The starting design is a 68-residue minibinder that lays a strand and two helices against its target, a winged helix-turn-helix DNA-binding protein from Comamonadaceae. All structures and binding outcomes described here come from computation, not from measurement.

Target sequence, possibly a single domain of the protein: MTTASDDTPTEASPPKSPGQNRETILKAITDLTEHGHQASRRRITEVTGLRMTTVDDHITRLREDGLIRSLYAGLFELVDTTPDRAVSVTALPRGRFKVEVGDDVCEALTPRETLALSKLLAGVALAFGAGR

Starting binder: SNLRAREGFRLILPPGQSPYEIIAFIADFFFAIIGDEKKAEQLLEVLKKRDPKVYEKALKRYEEILAQ

The binder's strand pairs with a target strand through backbone hydrogen bonds to Val87, Val89 and Ala91, while binder Arg10 forms a salt bridge with target Glu100. The first helix presents a hydrophobic face, running from binder Pro19 to Ile34, to that same target strand and to the helical surface between Thr114 and Phe128. The second helix meets the target near its C-terminus, from Ala125 to Arg132.

Each variant makes one swap in the incumbent, the best design so far, and is compared with it.

## Variant 1: L13Q

L13Q is predicted to bind more weakly than the starting design. Leu13, in the binder's strand, shares a backbone hydrogen bond with target Val87, whereas the glutamine variant has no reliable placement on the target. Glutamine could make the same backbone bond, so the likelier cause is the loss of a nonpolar side chain.

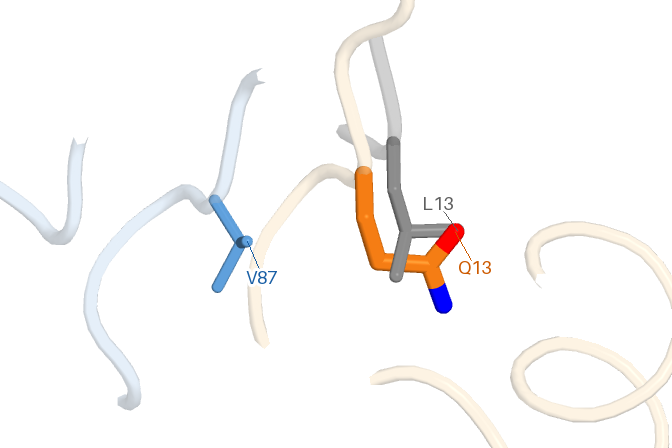
L13Q beside target Val87, with the old side chain in gray, the new one in orange and the target in blue. These views use one predicted model apiece and draw its polar contacts as dashes; the text follows the consensus of the predictions, so the two can differ.

## Variant 2: P15I

Predicted affinity decreases with P15I. Binder Pro15 lies in the loop after the strand and rests against target Asp84, Arg85 and Ala86. With isoleucine, the binding arrangement becomes uncertain. Proline restricts the backbone, and that stiffness may shape one loop to fit the other.

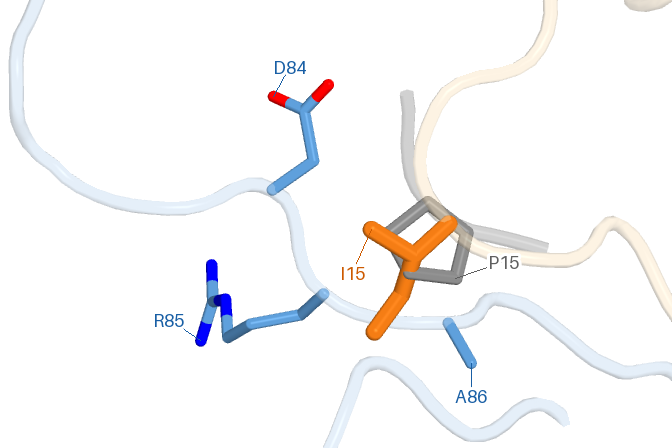
P15I with target Asp84, Arg85 and Ala86.

## Variant 3: F9N

The strand swap F9N is expected to reduce affinity. Binder Phe9 pairs with target Ala91 through its backbone, which does not explain why the asparagine variant lacks a well-defined complex. Asparagine is a poorer strand former and may weaken the pairing indirectly.

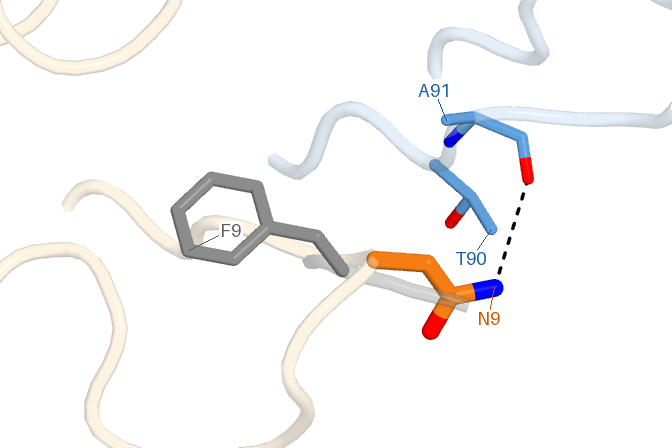
F9N next to target Thr90 and Ala91.

## Variant 4: R10K

R10K leaves predicted affinity about the same, so the incumbent stands. From the binder's strand, both arginine and lysine lie against target Ser88 and Thr90 and form a salt bridge with Glu100. Lysine gives up the hydrogen bond to Ser88, which suggests that this bond adds little while the charge pairing and packing remain.

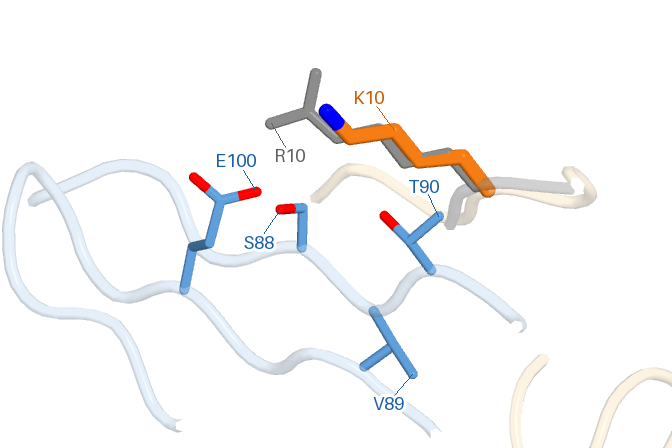
R10K with target Ser88, Val89, Thr90 and Glu100.

## Variant 5: F25A

With F25A, the binder is predicted to bind more weakly. Phe25, on its first helix, covers target Val87, and the alanine variant cannot be placed with any certainty. A methyl group probably falls short of the valine and leaves a gap where the ring sits.

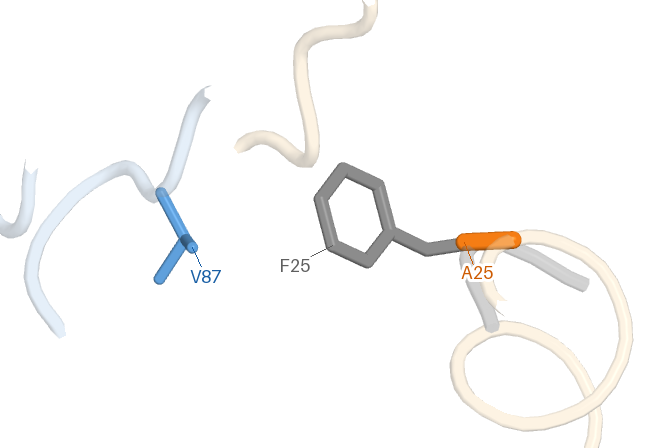
F25A near target Val87.

## Variant 6: P19N

Predicted affinity is essentially unchanged by P19N, and the swap is not kept. Pro19, early in the binder's first helix, leans on target Phe128, while asparagine makes no lasting contact with the target. The proline contact therefore appears dispensable.

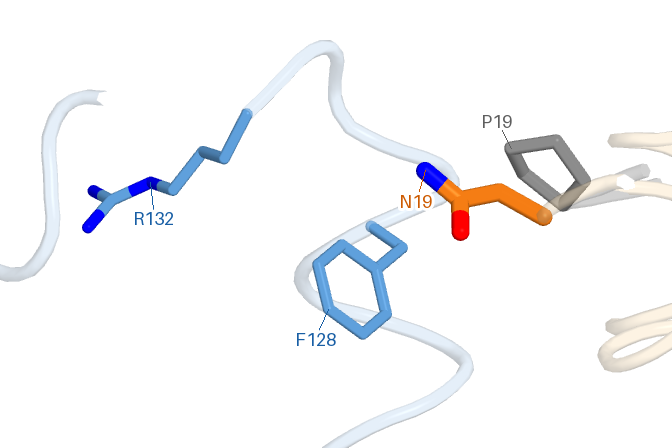
P19N with target Phe128 and Arg132.

## Variant 7: P19R

P19R is likewise predicted to bind about as tightly as the incumbent, which keeps Pro19. Arginine preserves the contact with target Phe128 and adds a hydrogen bond to its backbone. The cost of ordering and desolvating a long, charged side chain may cancel the benefit of that bond.

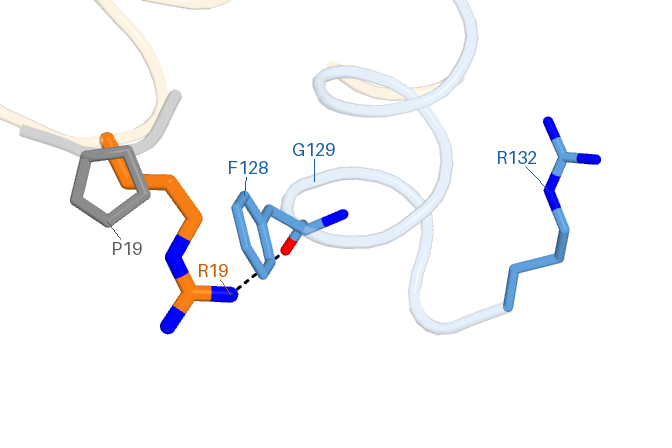
P19R with target Phe128, Gly129 and Arg132.

## Variant 8: I33F

I33F is expected to reduce affinity. Ile33, late in the binder's first helix, fits against target Val89 and Phe97, but with phenylalanine no dependable binding mode emerges. Both side chains are hydrophobic, so shape is the probable issue: a broad, rigid ring may not fit where the branched chain does.

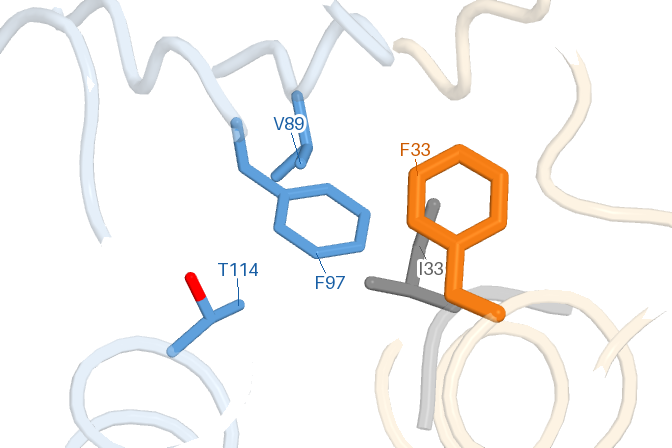
I33F among target Val89, Phe97 and Thr114.

## Variant 9: I26K

Predicted affinity decreases with I26K. Ile26, in the middle of the binder's first helix, touches target Ala125, and lysine leaves the binder's position unresolved. An alanine methyl group offers nothing to a charge, so the swap plausibly forces an uncompensated ammonium group into a nonpolar region.

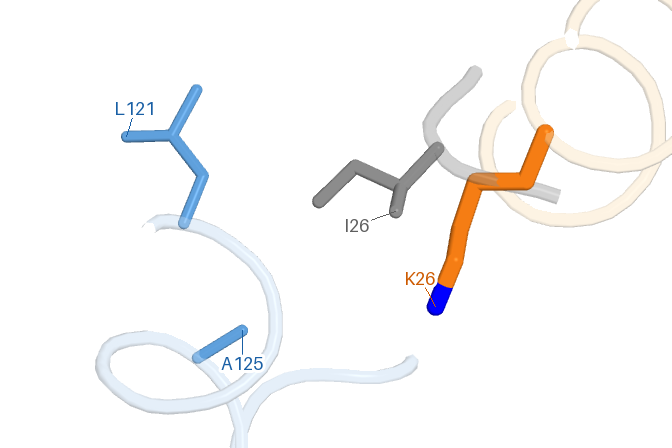
I26K facing target Leu121 and Ala125.

## Variant 10: I34H

The I34H variant is predicted to bind more weakly. At the end of the binder's first helix, Ile34 nestles against target Thr114, Leu115 and Ser118. Histidine yields no trustworthy complex, perhaps because its flat, polar ring is a poor match for a surface that suits an aliphatic chain.

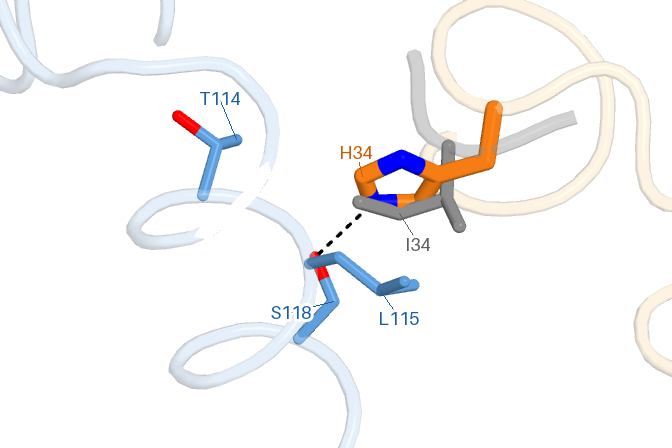
I34H with target Thr114, Leu115 and Ser118.

## Variant 11: F25Y

F25Y is expected to reduce affinity. Tyrosine retains the ring with which binder Phe25 covers target Val87, yet the variant's placement is uncertain. The only difference is a hydroxyl group, which may lack either room or a hydrogen-bonding partner.

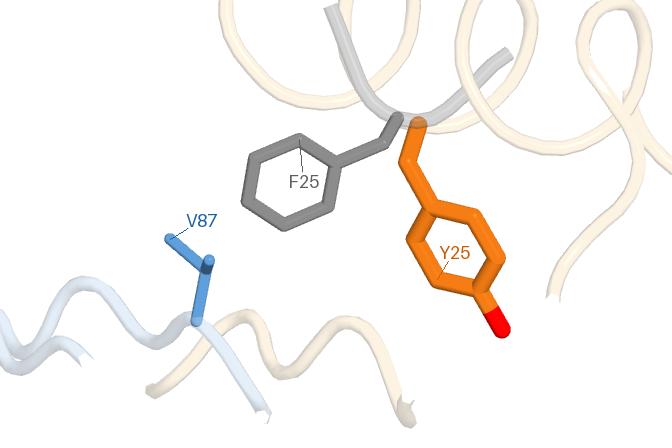
F25Y beside target Val87.

## Variant 12: F25L

Predicted affinity also decreases with F25L. Leucine offers target Val87 a nonpolar neighbour, but again no well-defined complex results. Taken with alanine and tyrosine, this suggests that binder position 25 depends on the size and shape of an unsubstituted phenyl ring, beyond simple hydrophobicity.

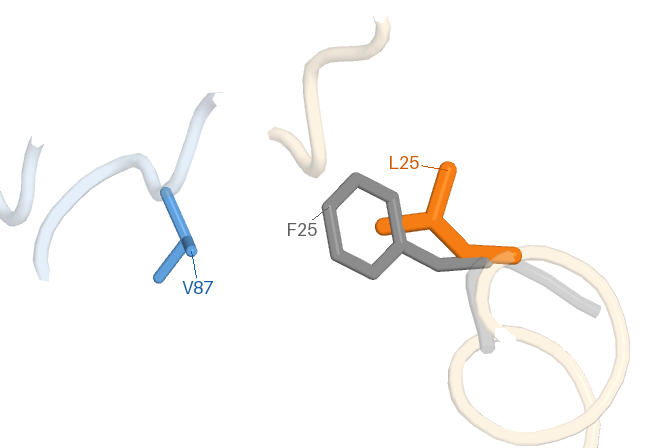
F25L beside target Val87.

## Variant 13: L3F

L3F is predicted to bind more tightly than the starting design and becomes the incumbent. Leu3, in the binder's N-terminal loop, has no persistent contact with the target, whereas phenylalanine settles against target Phe97, Pro111 and Thr114. Aromatic rings pack well with one another and with proline, so the swap probably anchors the loop on this patch and extends the interface.

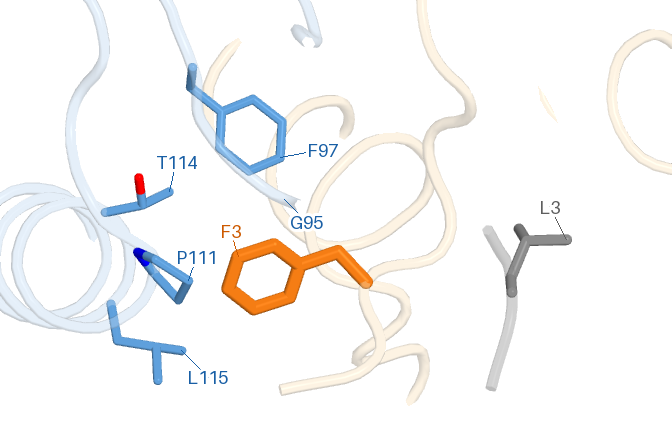
L3F, with the old binder laid onto the new pose, near target Gly95, Phe97, Pro111, Thr114 and Leu115.

## Variant 14: I34V

Added to the L3F incumbent, I34V is expected to reduce affinity. Binder Ile34 now rests on target Ser118, while valine, shorter by a carbon, only grazes Leu115 and Ser118. Farther away, binder Leu13 loses its packing against target Val87, and binder Gly16 loses a backbone hydrogen bond to target Asp84. A looser fit at the helix end may shift how the whole binder sits.

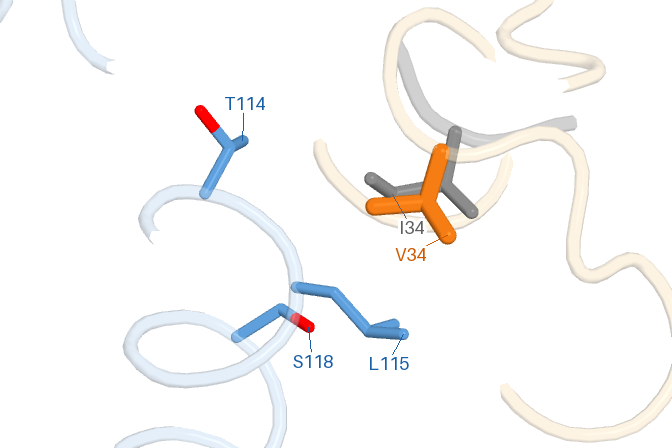
I34V with target Thr114, Leu115 and Ser118.

## Variant 15: L43W

Predicted affinity decreases sharply with L43W. Leu43, on the binder's second helix, meets target Leu126 in a simple aliphatic contact. The tryptophan variant finds no reliable seat on the target, possibly because the bulky indole wedges the helices apart or disturbs the binder's own packing.

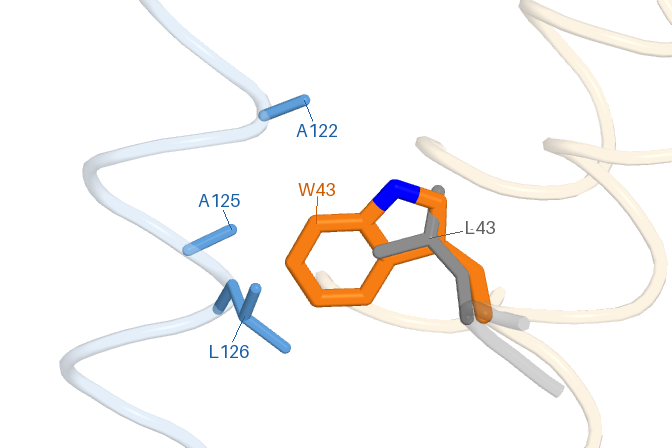
L43W facing target Ala122, Ala125 and Leu126.

## Variant 16: K39M

K39M is expected to enhance affinity and is carried forward with L3F. Lys39, on the binder's second helix, only brushes target Ala122 and Leu126, while methionine makes firm contact with both. It offers similar reach and flexibility without the charge, which probably lets it lie along this nonpolar surface instead of turning toward water.

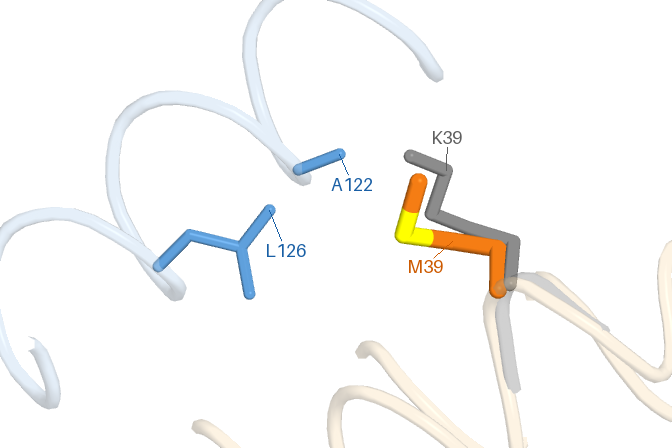
K39M with target Ala122 and Leu126.

## Variant 17: F3V

F3V is predicted to bind far more weakly than the L3F+K39M incumbent, so the binder keeps Phe3. Valine holds none of the ring's contacts with target Phe97, Pro111 and Thr114. Like the original leucine, it fails to engage the target steadily, supporting the view that this loop needs a larger, perhaps aromatic, side chain to reach the patch.

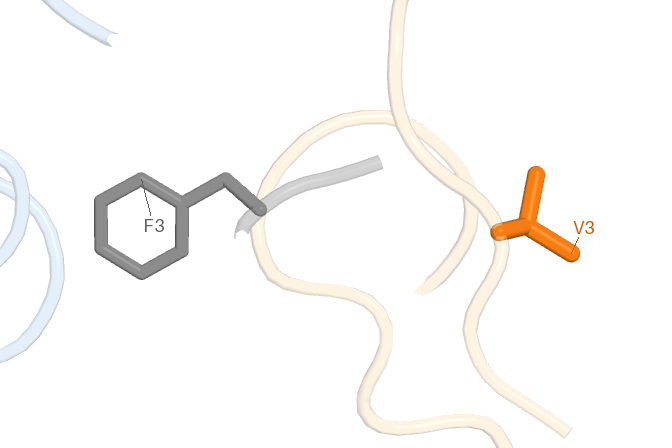
F3V, with the old binder laid onto the new pose and no target residue close enough to be drawn.

## Variant 18: F30H

Predicted affinity increases greatly with F30H, which joins L3F+K39M in the incumbent. On the binder's first helix, histidine keeps phenylalanine's contacts with target Ser118 and Ala122 and adds a hydrogen bond to the Ser118 backbone. Elsewhere, binder Ala5 gains contact with target Phe97 and binder Phe29 with target Leu117, while binder Leu43 parts from target Ala125. The smaller ring seems to supply a well-placed polar group without sacrificing packing, and may let the binder settle into a better fit.

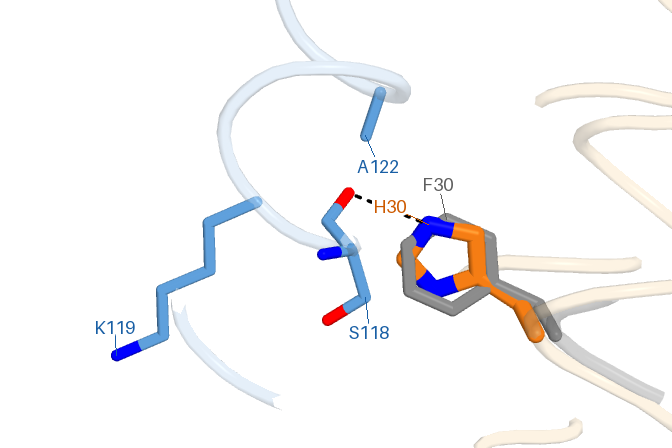
F30H with target Ser118, Lys119 and Ala122.

## The resulting design

The best design overall is L3F+K39M+F30H. It is predicted to bind far more tightly than the starting design, and its interface is modelled with confidence.

Final binder: SNFRAREGFRLILPPGQSPYEIIAFIADFHFAIIGDEKMAEQLLEVLKKRDPKVYEKALKRYEEILAQ

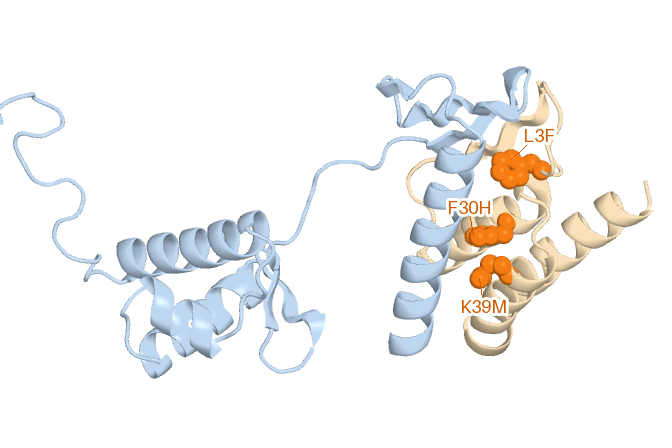
The whole final complex, with the target in pale blue, the binder in pale orange and the side chains that differ from the start as orange spheres.

## What the target wants

The predictions favor a binder strand paired with target Val87, Val89 and Ala91, keeping nonpolar side chains at binder positions 9 and 13 and proline at 15. Either arginine or lysine at binder position 10 can partner target Glu100.

Beside that strand, they favor a closely fitted hydrophobic face built from binder Phe25, Ile26, Ile33, Ile34 and Leu43. Binder Phe29 also lies broadly against the target, although no variant tests it. Binder position 3 does best with an aromatic ring against target Phe97, Pro111 and Thr114, and position 39 with a flexible, uncharged chain near target Ala122. The largest predicted gain comes from histidine at binder position 30, where it both packs and hydrogen-bonds to the backbone of target Ser118.

The predictions argue against polar or charged side chains at binder positions 9, 13, 25, 26 and 34, smaller ones at 3, 25 and 34, and bulky aromatics at 33 and 43. Binder position 19 accepts asparagine or arginine with no clear predicted gain or loss. Within the hydrophobic face, polarity appears to pay only where the target offers a hydrogen-bonding partner and the packing is preserved.